# Mutating a nanobody against a bacterial methyltransferase-like protein

Target, a bacterial methylated-DNA-protein-cysteine methyltransferase-like protein: MTNDTSFYENVYKIVRQIPKGSVATYGLIAHWLGSQRASRAVGWALRAAPSGIPAHRVVKKDGTLAHAGVFGGEDFQRGWLEKEGVTFDQEGKVNMEHHVWPGPDDG

Starting binder, a 114-residue nanobody (VHH): QVQLVESGGGLVQVGGSLRLSCVVSGSDVPILSLGWYRQAPGKRREMVADINSGGDTLYAGSVKGRFTISRDNAKKTSYLQMNNVKPEDTGVYYCRLRSFTSYWGQGTQVTVSS

The two are predicted to dock like this:
Amino acid sequence: MTNDTSFYENVYKIVRQIPKGSVATYGLIAHWLGSQRASRAVGWALRAAPSGIPAHRVVKKDGTLAHAGVFGGEDFQRGWLEKEGVTFDQEGKVNMEHHVWPGPDDG
Amino acid sequence: QVQLVESGGGLVQVGGSLRLSCVVSGSDVPILSLGWYRQAPGKRREMVADINSGGDTLYAGSVKGRFTISRDNAKKTSYLQMNNVKPEDTGVYYCRLRSFTSYWGQGTQVTVSS
């Protein structure tokens, strides 16, 4: 069954804006889309992301990386983020206070 | 054209309270969210709080539990209630309206003194 493709496209529009060295959470993206309740649907949209969408920059609220099925494993996502300058704590979670992207800033 | 005007800034003692207001005027644009950002000397501008069209709120960790964002749609106004303020809350506070693009206010100074 085809679901709301405009929702998926809106997710991708926001995710494209996450800069290198920054991360966002599923709930943050859902917030900017108008409902924090949509964070699970954001996850589904990112599983379906076309090539070129920096879905690896989306992490869980506490900085925990996505599960293996989304990016080929947590180590793959971590490696990509580290190349972009993202740092991690001893538990393997992103240092959110240093890397969280607050949302679109058109300045 | 859209204009955002902040008010309510000033000097406040540590542990005190202050309420900032941001009035949106001008052209009718869809309001997707209203937010408050701050910039301390020598630091980059950071998000403090945001309230989206659905009424959900976001807060920076450093202000959670102390600050409350709210909006009055009839007055096209957002508010930031700042309680139990700390010296690190000192800075210029900007309101933001997010629509298809963002609109920013000119900023209001908040200075926390002991």
């Amino acid at each position: 069954m085809t679901n709301d493709t405009s929702f998926y496209e809106n997710v991708y529009k926001i995710v494209r804006q996450i800069p290198k060295g920054s991360v966002a959470t599923y709930g943050l993206i859902a917030h900017w889309l108008g409902s924090q309740r949509a964070s699970r649907a954001v996850g589904w949209a990112l599983r379906a992301a076309p090539s070129g969408i920096p879905a690896h920059r989306v992490v869980k609220k506490d900085g925990t990386l996505a599960h293996a099925g989304v990016f080929g494993g947590e180590d793959f996502q971590r490696g990509w983020l580290e190349k972009e300058g993202v740092t991690f704590d001893q538990e393997g979670k992103v240092n959110m206070e240093h890397h969280v992207w607050p949302g679109p800033d058109d300045g | 054209q859209v204009q955002l005007v902040e008010s309510g800034g000033g000097l406040v003692q540590v542990g005190g309270s202050l309420r900032l207001s941001c009035v949106v005027s001008g052209s009718d644009v869809p309001i997707l969210s209203l937010g408050w950002y701050r910039q301390a000397p020598g630091k980059r501008r950071e998000m403090v709080a945001d309230i989206n069209s659905g009424g959900d709120t976001l807060y920076a960790g450093s202000v959670k539990g102390r600050f409350t964002i709210s909006r009055d749609n009839a007055k096209k106004t957002s508010y930031l209630q700042m309680n139990n303020v700390k010296p690190e809350d000192t800075g210029v506070y900007y309101c933001r309206l997010r629509s298809f693009t963002s609109y920013w206010g000119q900023g209001t100074q908040v200075t926390v003194s002991s």

The starting site centred on the target's helical residues L28, H31 and W32 and the loop at G34 and Q36, all contacted by the binder's CDRs. The binder's CDR3 and framework also met the target's C-terminal tail, P104 to G107. Residues are numbered sequentially along each chain, without an antibody numbering scheme.

All structures and changes in binding were computed, and none was checked by measurement. Each mutant was built from, and compared with, the best design so far, called the reference.

## S33F/N52S/T57S/R98W

Binder S33 (CDR1) and R98 (CDR3) packed against target W32, and R98 hydrogen-bonded to its backbone. In CDR2, N52 hydrogen-bonded to target H31 and lay against G34, while T57 made a backbone hydrogen bond with target Q36.

Taken as a whole, this mutant was predicted to bind far less tightly than the reference. It had no reliable bound structure and was dropped. The added aromatic rings may have crowded target W32, but no single mutation could be blamed.

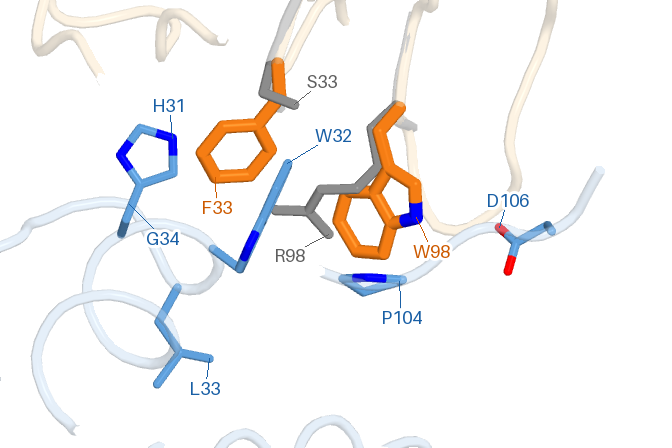
R98W and S33F laid onto the reference pose near target H31, W32, L33 and G34, with old side chains gray, new ones orange and target residues blue. Dashes in these pictures mark polar contacts in a single prediction; only those that persist from model to model count as bonds in the text.

## L58Q

Binder L58, in CDR2, rested against target L28 and H31.

In this binder, L58Q sharply reduced predicted binding. No convincing complex formed, and leucine stayed. A polar amide was probably a poor cover for the leucine and histidine ring on this face of the target helix.

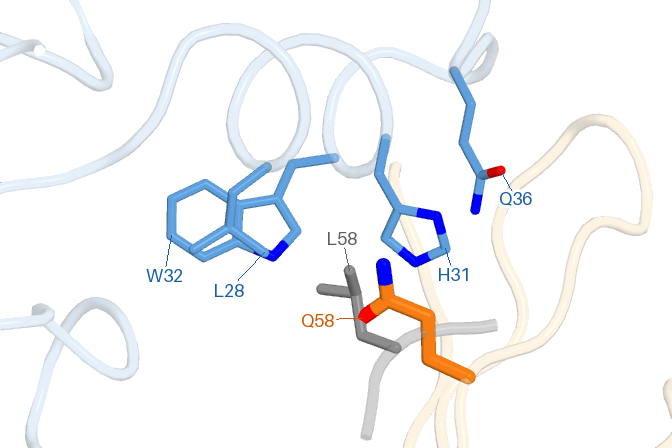
L58Q beside target L28, H31, W32 and Q36.

## G54S/T57A/L58I/S102N

In the binder's CDR2, G54 grazed target G34, T57 had its backbone bond with target Q36, and L58 covered target L28 and H31. Binder S102, in CDR3, packed against target D106 and hydrogen-bonded to it.

Relative to the reference, predicted binding improved, and this mutant became the new reference. Binder S54 hydrogen-bonded to the target's G34 backbone and I58 kept the packing on H31, whereas A57 and N102 touched the target only lightly. Binder F100 gained packing on target N10 and K13.

There were losses too: binder D50 no longer packed on target W32, N52 lost its bond to the H31 side chain, and D56 lost its bond to the Q36 backbone. The gains apparently outweighed these, though the credit could not be divided among the mutations.

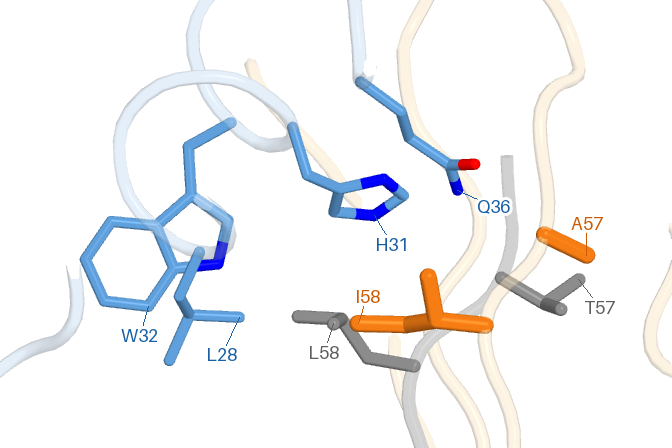
L58I and T57A beside target L28, H31, W32 and Q36.

## S33K

Binder S33, in CDR1, now made only slight contact with target W32.

The likely effect of S33K was much weaker predicted binding. The mutant could not be placed with confidence and was discarded. There may have been room only for a small side chain here, which would also fit the earlier mutant containing S33F.

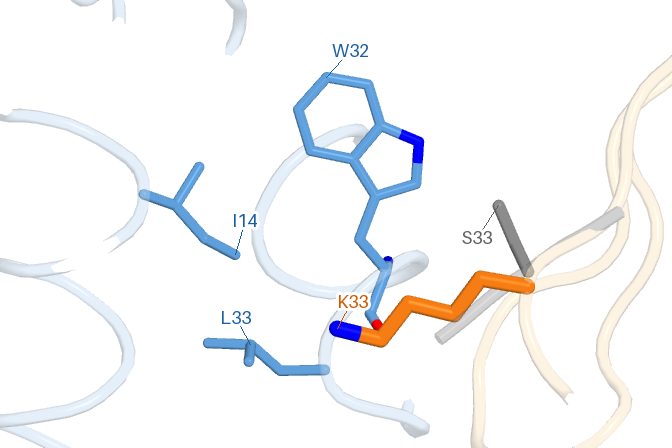
S33K laid onto the reference pose near target I14, W32 and L33.

## R98I

Binder R98, in CDR3, lay against target W32 and W101.

The computed call on R98I was much worse. No dependable pose emerged, so arginine was kept. A long, flexible, positively charged side chain can lie along tryptophan rings and attract their electrons. Short, branched isoleucine presumably lacked both the reach and the charge.

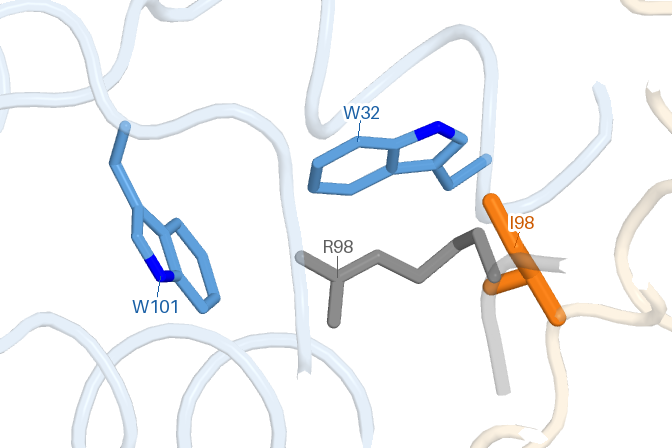
R98I beside target W32 and W101.

## L32A/D50Y/I58V/F100L

Binder L32 (CDR1) brushed target I14 and W32. In CDR2, D50 hydrogen-bonded to target H31 and I58 packed against it. Binder F100 (CDR3) covered target N10, K13 and I14.

These substitutions greatly reduced predicted affinity for the target. The mutant had no trustworthy complex and was set aside. Smaller hydrophobic side chains may have left gaps, or tyrosine may have disrupted the pairing with target H31; the causes could not be separated.

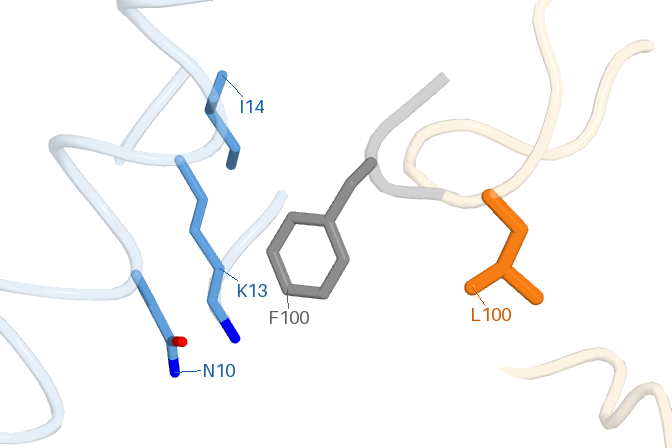
F100L laid onto the reference pose near target N10, K13 and I14.

## T101Y

Binder T101, in CDR3, just reached target Q17.

Taken alone, T101Y was expected to bind far less tightly than the reference. Its placement was uncertain, and threonine stayed. The light original contact did not explain so large a loss, although a bulky ring might have disturbed the CDR3 loop.

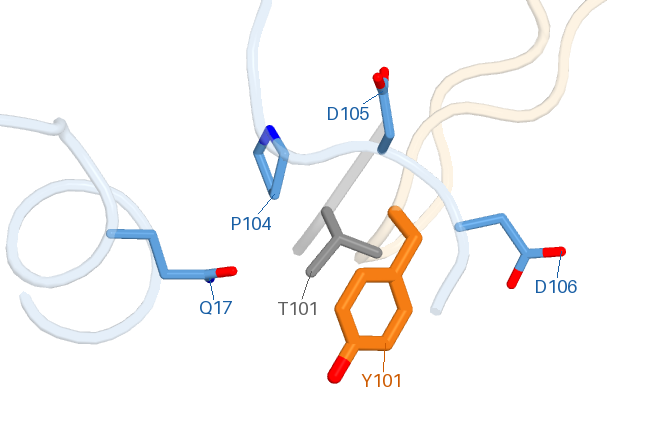
T101Y with target Q17, P104, D105 and D106.

## D50S/D56I/R98V/F100Y

In CDR2, binder D50 bonded to target H31 and D56 packed on target Q36. In CDR3, R98 lay against target W32 and W101, and F100 against target N10, K13 and I14.

In this binder, the combination strongly reduced modelled binding. It yielded no credible pose and was not kept. R98V resembled the damaging R98I and might have been enough, so little was learned about the other mutations.

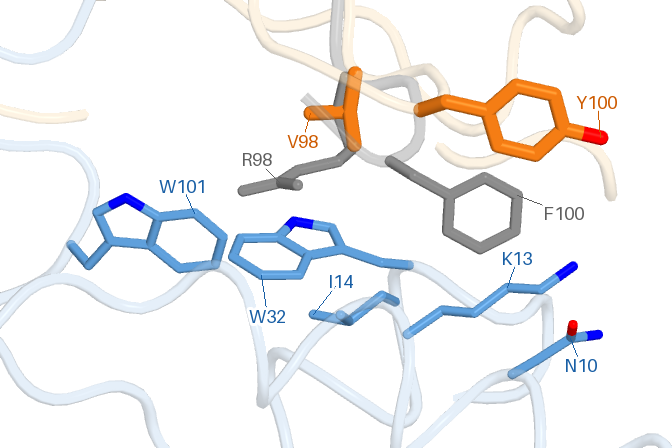
F100Y and R98V laid onto the reference pose near target N10, K13, I14, W32 and W101.

## S53A/D56N/R98K/T101N

Binder S53 (CDR2) grazed target G34, and D56 packed on target Q36. Binder R98 contacted target W32 and W101, while T101 touched target Q17 lightly.

Relative to the reference, predicted binding stayed about the same, and the mutations were not carried forward. Binder K98 still packed on both tryptophans, consistent with a need for length and positive charge. Binder N101 still grazed target Q17, N56 only brushed target H31 and Q36, and A53 had no steady contact. Binder S54 lost its bond to target G34. Small gains and losses may have cancelled.

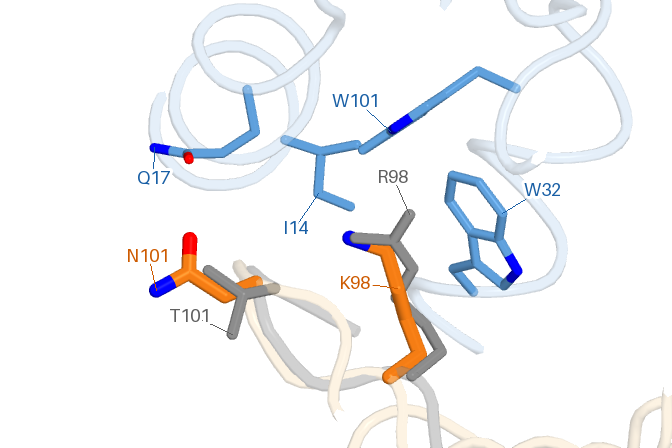
R98K and T101N beside target I14, Q17, W32 and W101.

## N102F

Binder N102, in CDR3, made glancing contact with target P102 and G107.

The likely effect of N102F was binding neither stronger nor weaker in the model, so asparagine was retained. The new ring packed on target W101, P102, D106 and G107. The extra contact brought no evident benefit, perhaps because holding a flexible tail in place has its own cost.

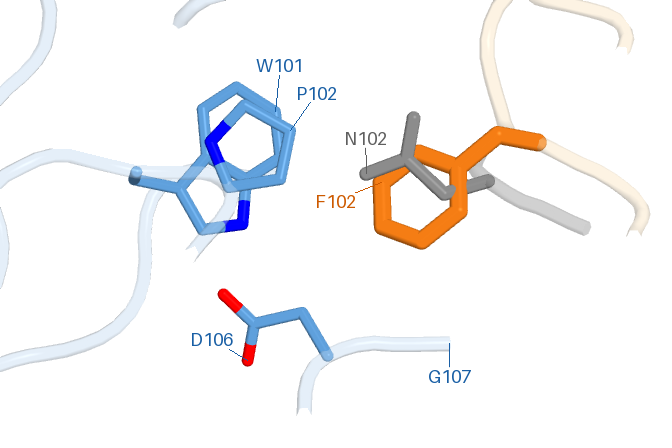
N102F beside target W101, P102, D106 and G107.

## D50Q/A57Y/R96M/R98N

In CDR2, binder D50 hydrogen-bonded to target H31, and A57 skimmed target H31 and Q36. In CDR3, R96 grazed target W32, and R98 packed on target W32 and W101.

The computed call on this mutant was far worse. It lacked a reliable bound arrangement and was dropped. Losing the long cation at binder position 98 was again a plausible cause, but the other mutations could also have contributed.

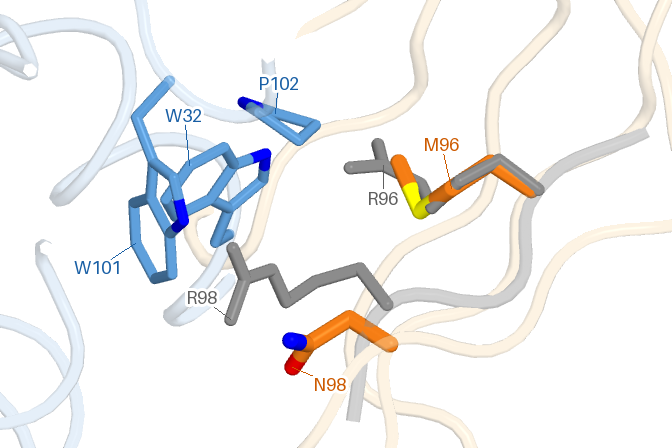
R98N and R96M laid onto the reference pose near target W32, W101 and P102.

## S53M

Binder S53, in CDR2, sat in light contact with target G34.

The S53M substitution reduced predicted affinity and was not kept. Methionine packed on target G34, but the binder shifted. Binder Y37, M47 and D50 gained packing on target D105, P102 and W32 respectively, while binder F100 lost target N10 and K13. The longer side chain probably levered the binder away from a more useful contact.

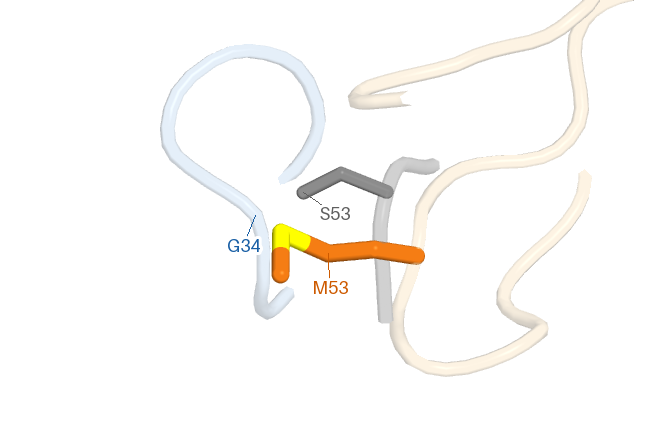
S53M beside target G34.

## D56E

Binder D56, in CDR2, packed against target Q36 without hydrogen-bonding to it.

Taken alone, D56E was predicted to bind more tightly than the reference, and it took over that role. Glutamate packed on target S35 and Q36 and hydrogen-bonded to the Q36 backbone. The charge was unchanged, so the extra methylene probably helped by bringing the carboxylate within reach of the loop.

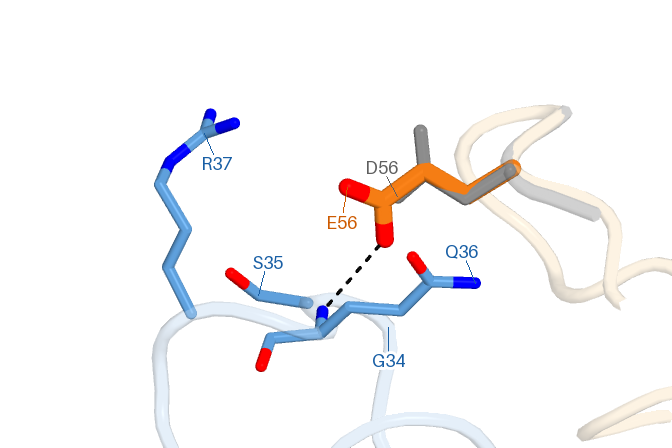
D56E beside target G34, S35, Q36 and R37.

## R96H

Binder R96, in CDR3, made only marginal contact with target W32 and P102.

In this binder, R96H greatly boosted predicted binding, giving a new reference. Histidine itself only grazed target P102, and the gains lay elsewhere. Binder framework residue R45 hydrogen-bonded to the backbone of target G103 and D106, and binder N102 packed on target P102. Removing a long, charged side chain may have let the target's tail settle against the binder.

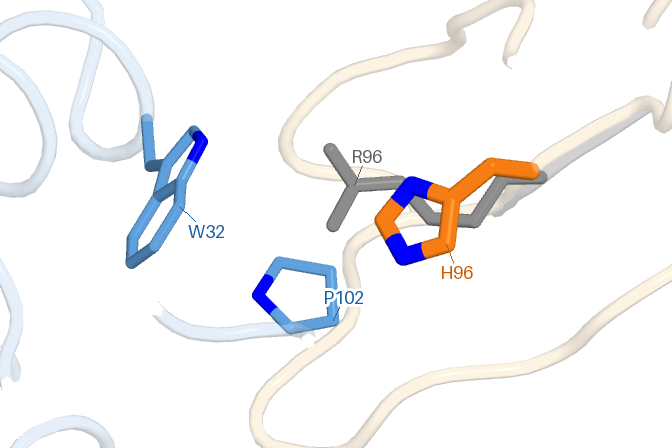
R96H beside target W32 and P102.

## L32R

Binder L32, in CDR1, now packed on target I14.

Relative to the reference, predicted binding deteriorated severely, and leucine stayed. Arginine found no steady contact, and the pose moved. Binder Y37 and R44 bonded to the backbone of target P102 and H98 respectively, and binder N102 packed on target P104. However, binder R45 lost its bonds to the tail, and binder R98 lost target W101. A long, charged side chain probably fitted poorly against the nonpolar isoleucine.

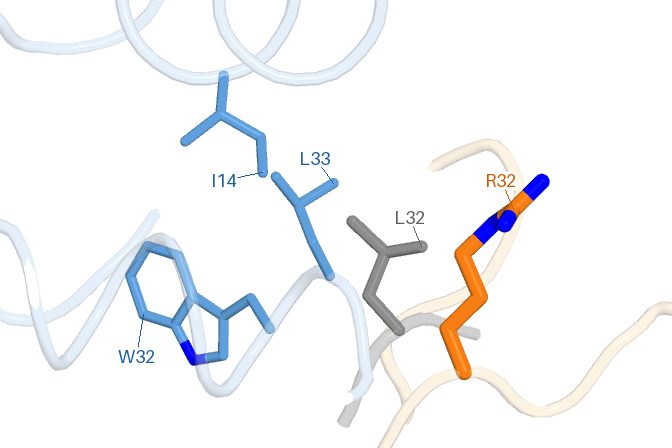
L32R with target I14, W32 and L33.

## N52T

Binder N52, in CDR2, hydrogen-bonded to the backbone of target H31 and packed on target H31 and G34.

The likely effect of N52T was far weaker modelled binding. No well-defined complex was found, and the mutation was discarded. Threonine's hydroxyl probably could not reach the backbone as the amide had, a limitation that the earlier N52S would share.

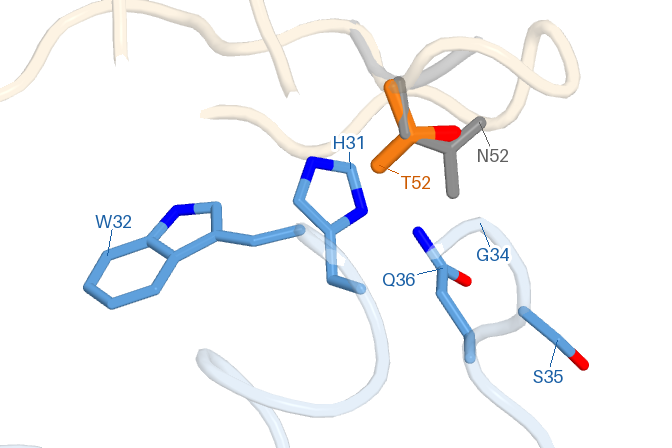
N52T laid onto the reference pose near target H31, W32, G34, S35 and Q36.

## L32W

Binder L32 lay against target I14, which binder F100 also contacted.

The computed call on L32W was much worse, so the reference stood. The new tryptophan packed on target N10, I14 and L33, and binder R44 gained a bond to the target's H98 backbone. But binder F100 lost target N10 and I14, and binder T101 lost target Q17. The large ring appeared to displace CDR3, suggesting that size mattered here as well as hydrophobicity.

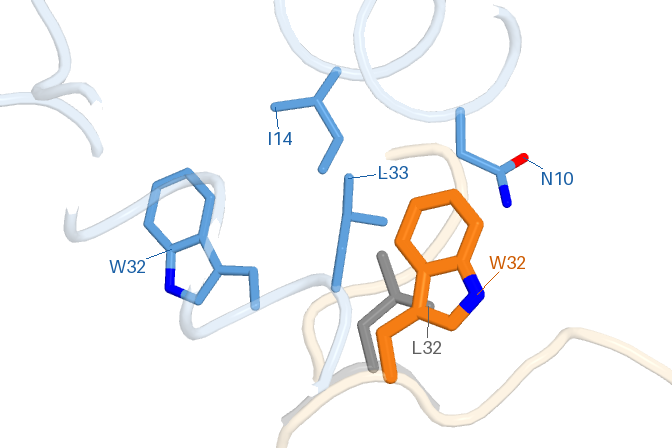
L32W beside target N10, I14, W32 and L33.

## I51F

Binder I51, in CDR2, had only a faint contact with target H31.

The I51F substitution markedly reduced predicted affinity. The mutant had no secure pose and was dropped. The contacts did not account for this. The side chain at this position usually points into the nanobody core, so a larger one may have distorted CDR2.

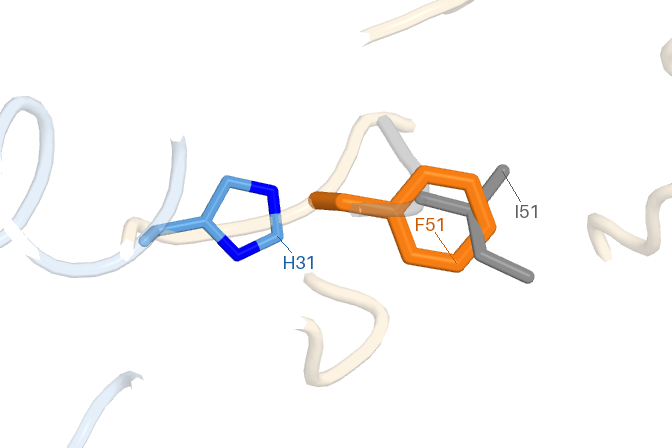
I51F laid onto the reference pose near target H31.

## The best design

The best design carried G54S/D56E/T57A/L58I/R96H/S102N. It was predicted to bind far better than the starting binder, with a confidently modelled interface.

Final sequence: QVQLVESGGGLVQVGGSLRLSCVVSGSDVPILSLGWYRQAPGKRREMVADINSSGEAIYAGSVKGRFTISRDNAKKTSYLQMNNVKPEDTGVYYCHLRSFTNYWGQGTQVTVSS

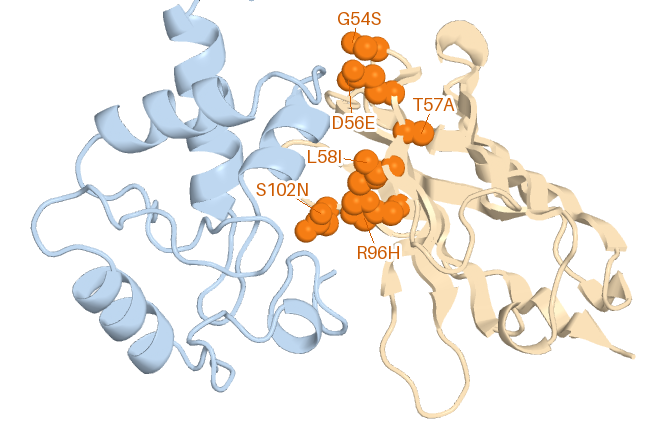
The whole final complex, with the target pale blue, the binder pale orange and side chains that differ from the start as orange spheres.

## What the predictions favored for this target

Around target H31 and the G34–Q36 loop, the predictions favored polar CDR2 side chains of the right length. Binder N52 bonded to the H31 backbone and E56 to the Q36 backbone, and single mutations supported both choices. A hydrophobic residue suited binder position 58, against target H31. Binder D50 and S54 bonded to target H31 and G34 respectively, but neither position was tested alone.

Target W32 and W101 favored a long cation at binder position 98: arginine, or possibly lysine. The target helix bearing N10, K13, I14 and Q17 was covered by binder L32, F100 and T101, with a medium-sized hydrophobic residue preferred at position 32.

The target's tail was held by binder Y37, R45, N102 and W104. The predictions favored histidine over arginine at nearby binder position 96, apparently for an indirect reason.

They disfavored extra bulk at binder positions 32, 33, 51, 53 and 101, glutamine at 58, threonine at 52, and a short, uncharged side chain at 98. A light contact did not mean there was room to grow, and added packing did not improve predicted binding when it displaced existing contacts.